# Tuning a nanobody against a cupin protein

How does a binder grip a surface where small nonpolar side chains lie among charged and hydroxyl-bearing ones? Burying the first kind is usually favorable, while burying the others is costly unless they find polar partners. Our target, a cupin-superfamily mannose-6-phosphate isomerase from Pseudonocardia, poses this problem across its strands and loops.

Target sequence (possibly one domain of the protein): MDELVRGHDDGDPERWDDAVGGTLTFRALFGRTLTATSDLTAGVAEFAPGEHLAAHWHHAAEIYLVTAGHGTVRLGDDLLDVRAGSTVFVPGGRVHGVRNTGVTPLSVFYVLAADDVADVAYHFTGDDHGPG

Starting nanobody: QVQLVESGGGLVQAGGSLRLSCAASGYTSSINAMGWFRQAPGKEREGVAAMNRKSGLTLYADSVKGRFTISRDKGKNTVYLQMDSLKPEDTATYYCAAFQYDSSRRLITHWGQGTQVTVSS

Backbone model:
């Protein structure tokens, strides 16, 4: 397989299901075990209606591109509606979160400034009720 | 396998109400959310309302907020769509949907057969 070119639906999903951090699935498209990288990891996060990744921060900067659906992104104290085509920049250290506030599955392509998601220390703030 | 059976469609005058039902059966324990979609002739299927099974959170498309209400029975395997203040623009085939994580943790959508709603002016 061409490890430098991946389709949106490639990769093996992993489940994130945590009382503090929320519920979603994600699948890496690029990262230390998949790609010769020293700078970036990327993948797709998917949320059923009402699922979310709780408010958190990490040192790595992050970019989101919404590839399907509608949702709400927390960025600091702001709640911002997003839809397919929306792109979000998350500075390193900035509190953020994502909730599927739409009626269809939400898919978000993410890029993190790290070699692998496993290298990223997630700091959950502990009081993310999502955008509603 | 999950099976979804809708009922409650019909013909109604503008301003009227209808209540749709959708019963889920089969392997329902891994259903994460249920919802309603609609499709008018010549248009793409669009989401209308959804409910997350674990949290009970309800979600609506902007075009139906304040007019439609999704709910469920105590067993959580039947969802309802109460449609009030109906408009001719609501005329469509309405489909029940279930969003389920499969054994490979992929989110898949199951569809019912659809029920016709026609709103006359």
């Amino acid at each position: 397989m061409d490890e430098l070119v991946r389709g949106h639906d490639d990769g093996d999903p992993e489940r994130w299901d945590d009382a503090v951090g929320g519920t979603l699935t994600f699948r890496a498209l690029f990262g230390r075990t998949l790609t010769a990288t020293s700078d970036l990891t990327a993948g797709v996060a998917e949320f059923a209606p009402g699922e979310h990744l709780a408010a958190h921060w990490h040192h790595a900067a992050e970019i989101y591109l919404v590839t399907a659906g509608h949702g709400t992104v927390r960025l600091g104290d702001d709640l911002l509606d997003v839809r397919a085509g929306s792109t979000v920049f998350v500075p390193g250290g900035r509190v953020h979160g994502v909730r599927n506030t739409g009626v269809t599955p939400l898919s978000v392509f993410y890029v993190l400034a790290a070699d692998d998601v496993a290298d990223v220390a997630y700091h959950f703030t502990g009081d993310d009720h999502g955008p509603g | 396998q999950v099976q979804l059976v809708e009922s409650g469609g019909g013909l109604v005058q503008a301003g009227g109400s209808l209540r749709l039902s959708c019963a889920a059966s089969g392997y329902t324990s891994s259903i994460n959310a249920m919802g309603w979609f609609r499709q008018a002739p010549g248009k793409e299927r669009e989401g209308v309302a959804a409910m997350n099974r674990k949290s009970g959170l309800t979600l609506y498309a902007d075009s139906v907020k304040g007019r439609f209400t999704i709910s469920r029975d105590k067993g959580k395997n039947t969802v309802y769509l109460q449609m009030d203040s109906l408009k001719p623009e609501d005329t469509a085939t309405y489909y029940c949907a279930a969003f389920q994580y499969d054994s490979s943790r992929r989110l898949i959508t199951h569809w019912g057969q659809g029920t016709q709603v026609t709103v006359s002016s």

All structures and outcomes here are computed, with each effect judged by comparing predicted interfaces rather than by measurement. Residues are numbered sequentially along each chain, without an antibody numbering scheme. Each mutant is made from, and compared with, the working design, meaning the best so far.

## F99I

Q: What happens when the binder's Phe99, in CDR3, becomes isoleucine?

A: F99I is a poorer predicted binder. Isoleucine still rests against target Pro49 and Pro105, as the ring did. Elsewhere, binder Tyr101 gains a hydrogen bond to target Thr25, but binder Asn32 stops packing against target Ala48 and Glu51. Aromatic faces stack well on proline rings, which a branched side chain may imitate poorly.

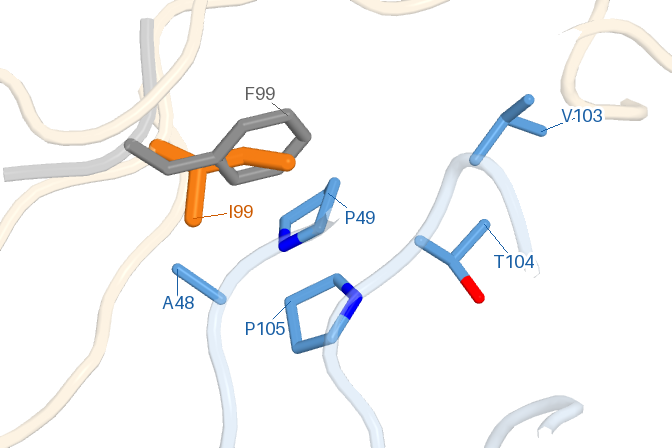
F99I beside target Pro49 and Pro105, with the old side chain gray, the new one orange and target residues blue. These views use one predicted model apiece and draw its polar contacts as dashes; the text counts only contacts that most of the models share.

## L107V

Q: How does the binder fare with valine in place of Leu107 in CDR3?

A: The result is a large predicted loss. Leucine lies against target Ala48 and Pro105, whereas valine gives up that packing and makes a backbone hydrogen bond to target Glu46. Hydrogen bonds shift nearby too, with binder Asn32 switching from target Glu51 to Arg15. Valine is probably too short to cover the nonpolar patch.

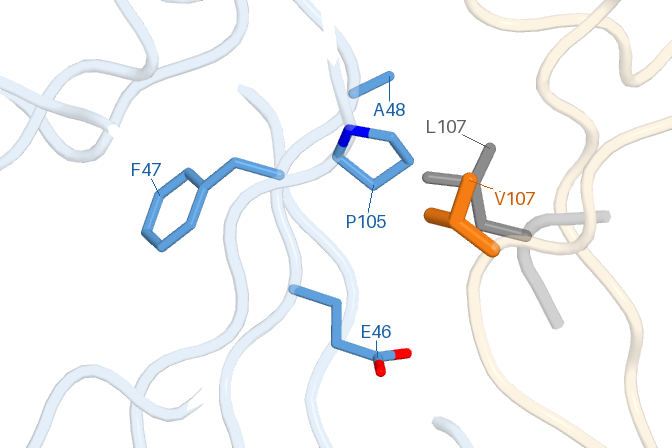
L107V with target Glu46, Ala48 and Pro105.

## L57I/F99V

Q: What follows from pairing isoleucine at binder position 57, in CDR2, with valine at 99?

A: The pair is predicted to be strongly deleterious. Leucine and isoleucine at 57 both only graze target Gly50 and Arg99. Val99 keeps contact with the target's prolines, but binder Asn32 again loses its packing on target Glu51. The missing ring is a plausible cause, though the substitutions are not tested separately.

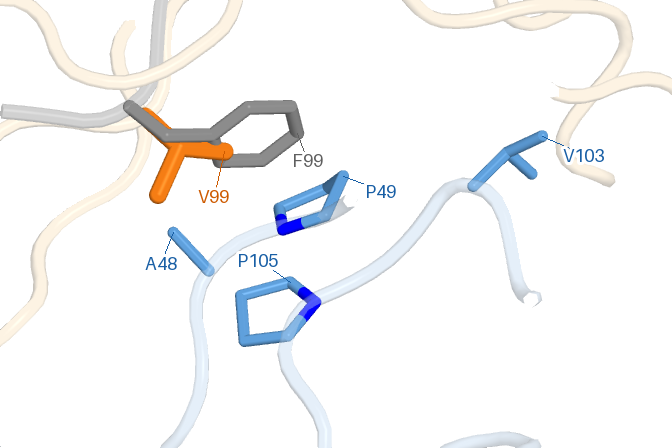
F99V with target Pro49 and Pro105.

## F99L

Q: Can leucine stand in for the binder's Phe99?

A: F99L is a much poorer predicted binder. Leucine retains target Pro105 but lets go of Pro49, and binder Asn32 once more stops packing against target Glu51. Hydrophobicity alone seems insufficient here, and the ring's broad, flat shape probably matters.

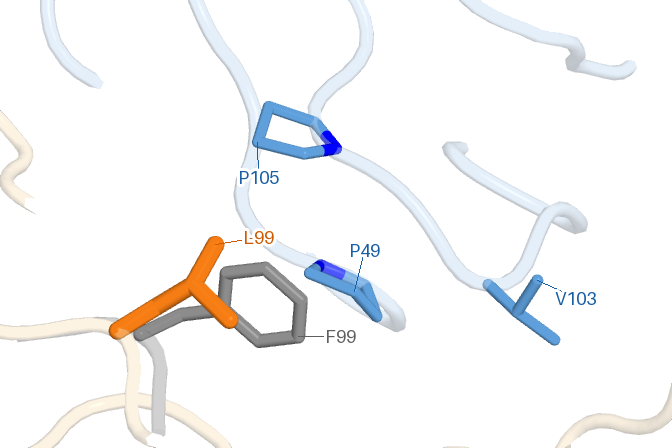
F99L with target Pro49, Val103 and Pro105.

## N52V/R105G

Q: What if the binder's Asn52, in CDR2, becomes valine while Arg105, in CDR3, becomes glycine?

A: Together they are predicted to be harmful. Asn52 hydrogen-bonds to the backbone of target Pro49, which a valine side chain cannot do. Arg105 leans on target Pro13 and Glu14, while glycine only brushes Pro13 and Thr25. Binder Leu59 also slips off target Thr101 and Gly102. Either substitution could be responsible.

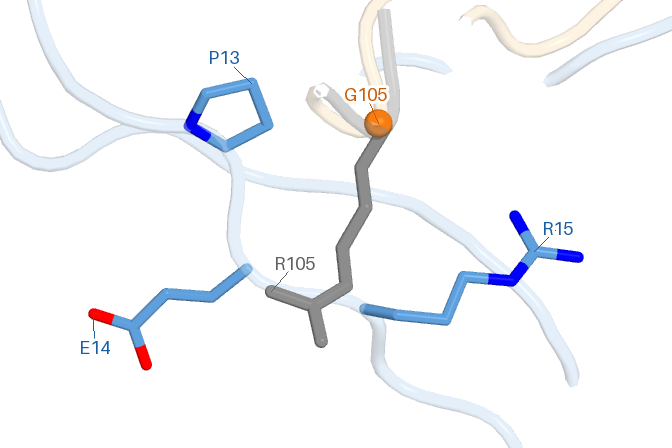
R105G with target Pro13, Glu14 and Arg15.

## A33Y

Q: What does tyrosine do in place of the binder's Ala33 in CDR1?

A: It is predicted to be severely damaging. Alanine's methyl group sits against target Pro49, and with tyrosine the complex can no longer be modelled with confidence. There are no reliable new contacts to read, but a reasonable inference is that the space is too tight for a large ring.

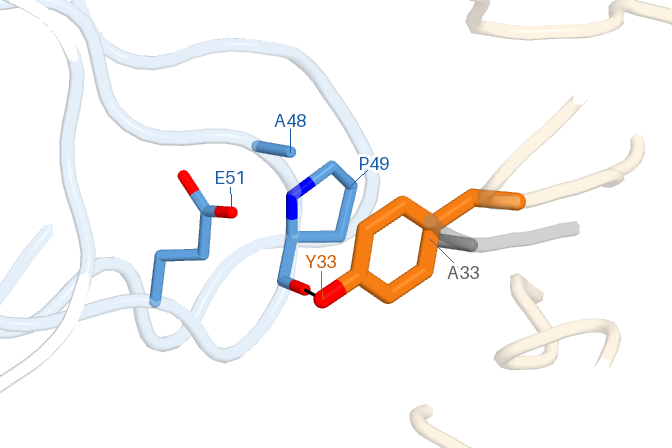
A33Y with target Ala48, Pro49 and Glu51.

## N52Y/S104K

Q: How does tyrosine at binder position 52 work alongside lysine at 104, in CDR3?

A: This mutant is a far poorer predicted binder. Tyr52 trades asparagine's hydrogen bond to the target's Pro49 backbone for one to Thr23, and it packs against target Gly50 and Glu51. Meanwhile, binder Asn32 loses its packing on target Ala48 and Glu51. Position 104 hardly meets target Pro13 with either side chain. Tyrosine may be crowding its neighbor, although lysine's share is unknown.

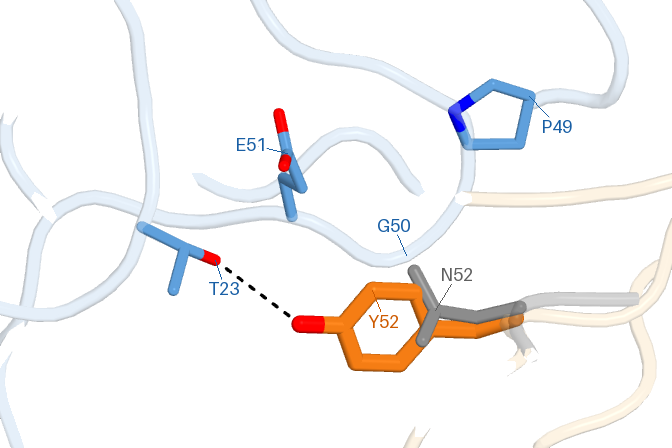
N52Y with target Thr23, Pro49, Gly50 and Glu51.

## L57N

Q: What is the effect of making the binder's Leu57 a polar asparagine?

A: L57N is predicted to be neutral, and the working design stays as it is. Both side chains only skim target Gly50 and Arg99, so polarity probably matters little at this edge. A new hydrogen bond from binder Arg105 to the backbone of target Pro13 brings no evident benefit.

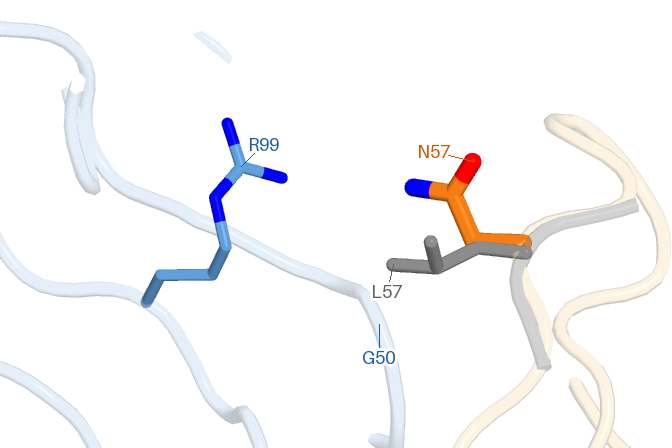
L57N with target Gly50 and Arg99.

## L107F

Q: What happens with a larger side chain, phenylalanine, at binder position 107?

A: The substitution brings a predicted loss. Phenylalanine keeps leucine's contact with target Ala48 but misses Pro105. Binder Asn32 also loses packing, and binder Tyr101 its hydrogen bond to target Arg15. Since valine fares badly too, the patch appears to select for shape as well as nonpolar character.

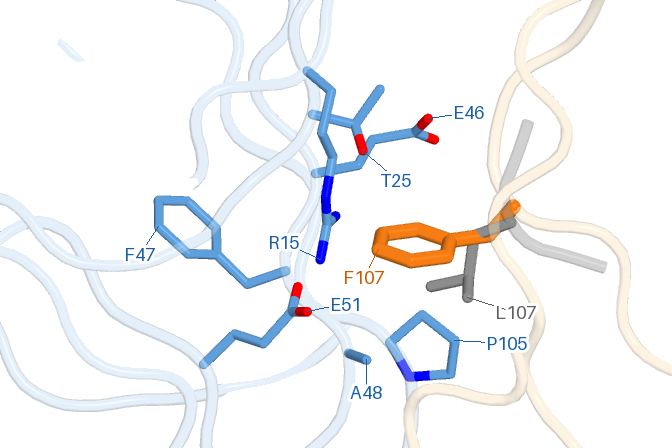
L107F with target Glu46, Phe47, Ala48 and Pro105.

## A50L/N52D

Q: How does the binder respond to leucine at 50 and aspartate at 52, both in CDR2?

A: The combination is predicted to be highly deleterious. In the working design, Ala50 nestles against target Pro49 and Val103, and Asn52 bonds to the Pro49 backbone. The mutant yields no trustworthy binding arrangement. Leucine may be too bulky, and aspartate lacks asparagine's hydrogen-bond donor, but these explanations cannot be separated.

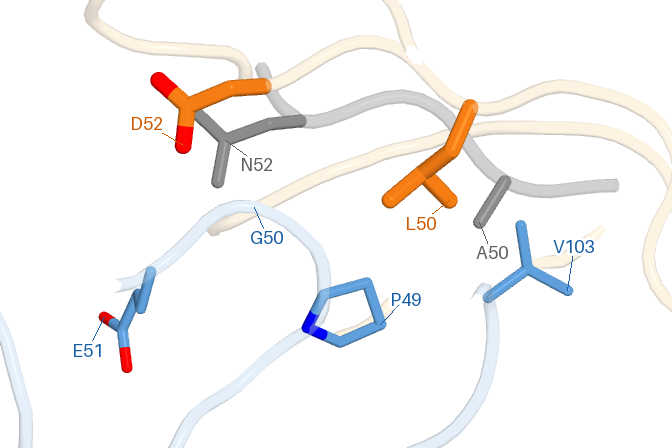
A50L/N52D with target Pro49, Gly50, Glu51 and Val103.

## K54H

Q: What comes of replacing the binder's Lys54, in CDR2, with histidine?

A: K54H is predicted to be harmless, but it offers no advantage and is not kept. Lysine just reaches target Asp17, and histidine has no consistent partner. Binder Leu59 also loses its touch on target Gly102. Opposite charges that scarcely meet probably contribute little.

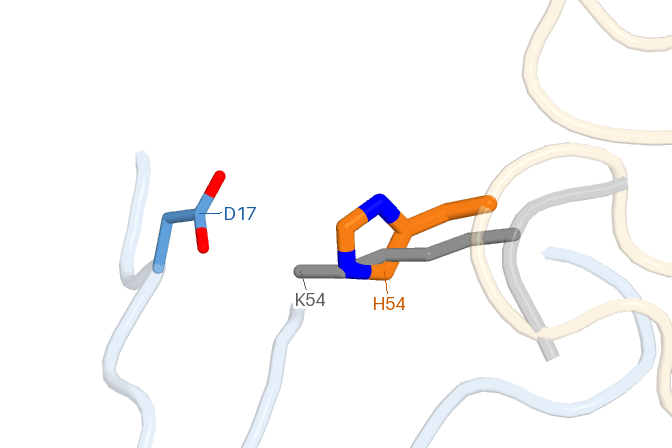
K54H with target Asp17.

## L107T

Q: How does the small, polar threonine fare at binder position 107?

A: L107T is predicted to be damaging. Threonine hydrogen-bonds to target Glu46 but abandons leucine's packing on Ala48 and Pro105. As with valine, binder Asn32 switches from target Glu51 to Arg15. Every replacement tried at 107 loses target Pro105, which suggests that leucine's reach is valuable. The contacts do not clearly explain why threonine suffers less than valine.

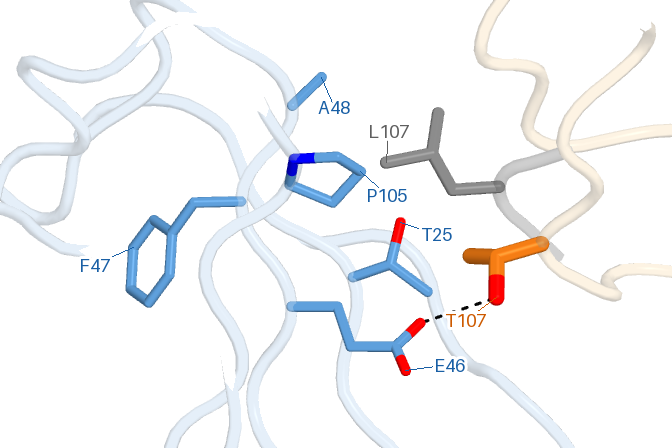
L107T with target Glu46, Ala48 and Pro105.

## F99E

Q: What if the binder's Phe99 becomes a negatively charged glutamate?

A: The predicted loss is large. The ring's packing against target Pro49 and Pro105 gives way to a complex too uncertain to interpret. A carboxylate there would presumably shed water without finding a polar partner, besides lacking the aromatic face.

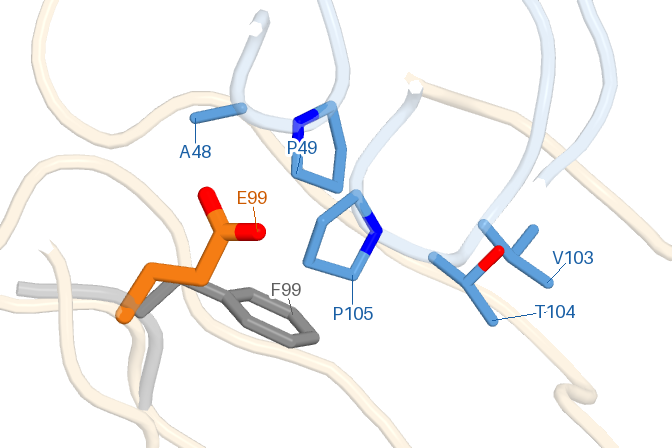
F99E laid onto the working design's pose, with target Pro49 and Pro105.

## N32R

Q: What does arginine do in place of the binder's Asn32 in CDR1?

A: N32R is a better predicted binder and becomes the working design. Asparagine packs against target Ala48 and Glu51 and hydrogen-bonds to the latter. Arginine keeps Ala48 and forms salt bridges with target Asp17 and Glu51. There are costs: it comes near the positive target Arg15, and binder Tyr101 loses its hydrogen bonds to Arg15 and Glu51. The new charge pairing apparently outweighs them.

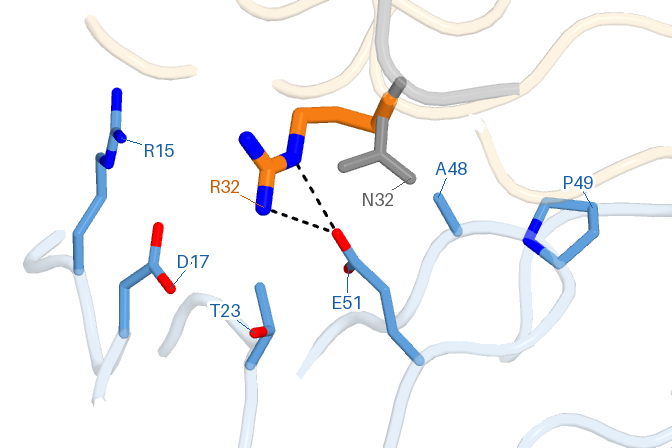
N32R with target Arg15, Asp17, Ala48 and Glu51.

## A33D

Q: With Arg32 in place, what happens when the binder's Ala33 becomes aspartate?

A: A33D is predicted to be very harmful. Alanine's contact with target Pro49 is replaced by no dependable pose at all. Aspartate and tyrosine differ chemically, yet both are larger and more polar than alanine, so this position likely needs something small and nonpolar.

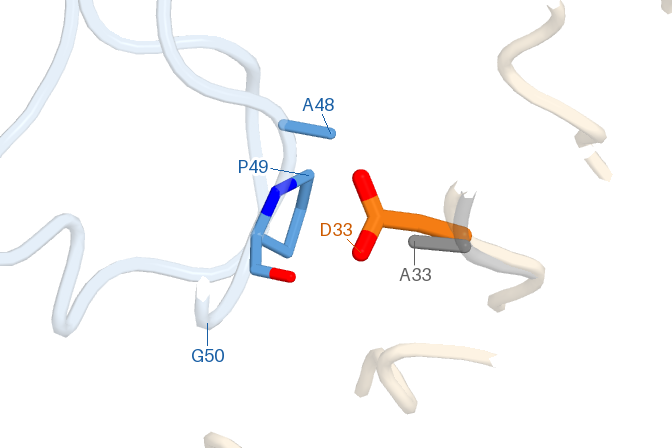
A33D laid onto the working design's pose, with target Ala48, Pro49 and Gly50.

## Y101W/R105G

Q: What follows from tryptophan at binder position 101 together with glycine at 105, both in CDR3?

A: The pair gives a predicted gain and joins N32R in the working design. Tyr101 rests on target Thr25, whereas the wider tryptophan spreads over target Arg15, Asp17 and Thr23. Position 105 exchanges arginine's packing on target Pro13 for a backbone hydrogen bond to Thr25. Binder Asp102 gains a backbone hydrogen bond to target Arg15, and binder Arg32 no longer crowds that like charge.

Glycine may let the loop settle while tryptophan covers more surface. Neither earns the credit alone, particularly as R105G also appears in the poorer N52V/R105G mutant.

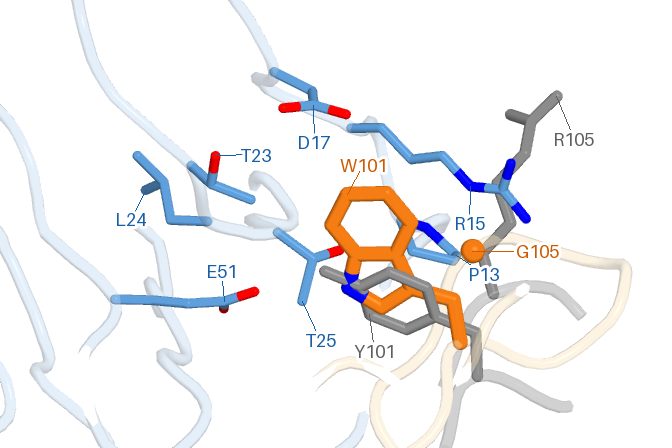
Y101W/R105G with target Pro13, Arg15, Asp17, Thr23 and Thr25.

## S104L

Q: What changes when the binder's Ser104 becomes a hydrophobic leucine?

A: The substitution is predicted to be tolerated, with no clear gain, and is not carried forward. Serine and leucine both make only glancing contact with target Pro13. Extra nonpolar surface presumably achieves little without something to bury it against.

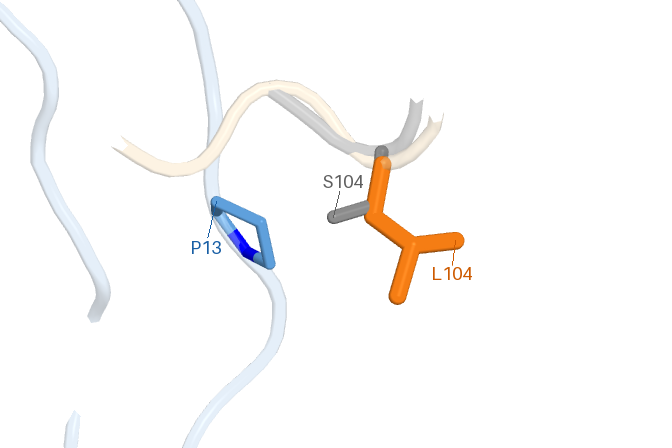
S104L with target Pro13.

## The resulting design

The best design overall carries N32R/Y101W/R105G. It is a far better predicted binder than the starting nanobody, and its interface is modelled with confidence.

Final sequence: QVQLVESGGGLVQAGGSLRLSCAASGYTSSIRAMGWFRQAPGKEREGVAAMNRKSGLTLYADSVKGRFTISRDKGKNTVYLQMDSLKPEDTATYYCAAFQWDSSGRLITHWGQGTQVTVSS

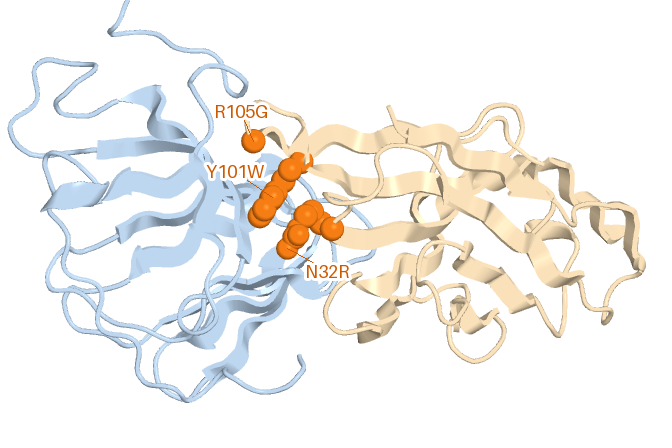
The final complex, with the target pale blue, the binder pale orange and the substituted side chains as orange spheres.

## What this target wants from a binder

The predictions favor a close nonpolar fit around target Ala48, Pro49 and Pro105. The binder supplies it with an aromatic ring at 99, leucine at 107 and a small alanine at 33. Binder Ala50 and the backbone-bonding Asn52 also look worth keeping, although they are changed only in pairs. Binder Phe37, Leu59 and Arg106 add contacts whose importance is untested.

On the polar side, the predictions favor arginine at binder position 32, which retains its salt bridge to target Glu51 in the final model. They also favor Trp101 and Gly105 together, with the indole across target Arg15, Asp17 and Thr23 and the loop backbone bonded to Arg15 and Thr25.

Binder positions 54, 57 and 104 accept the single substitutions tried but offer no predicted gain. The changes to avoid are bulk or charge at 33, removal of the ring at 99, and trading leucine's fit at 107 for a larger ring or a shorter side chain, even when a new hydrogen bond comes with it.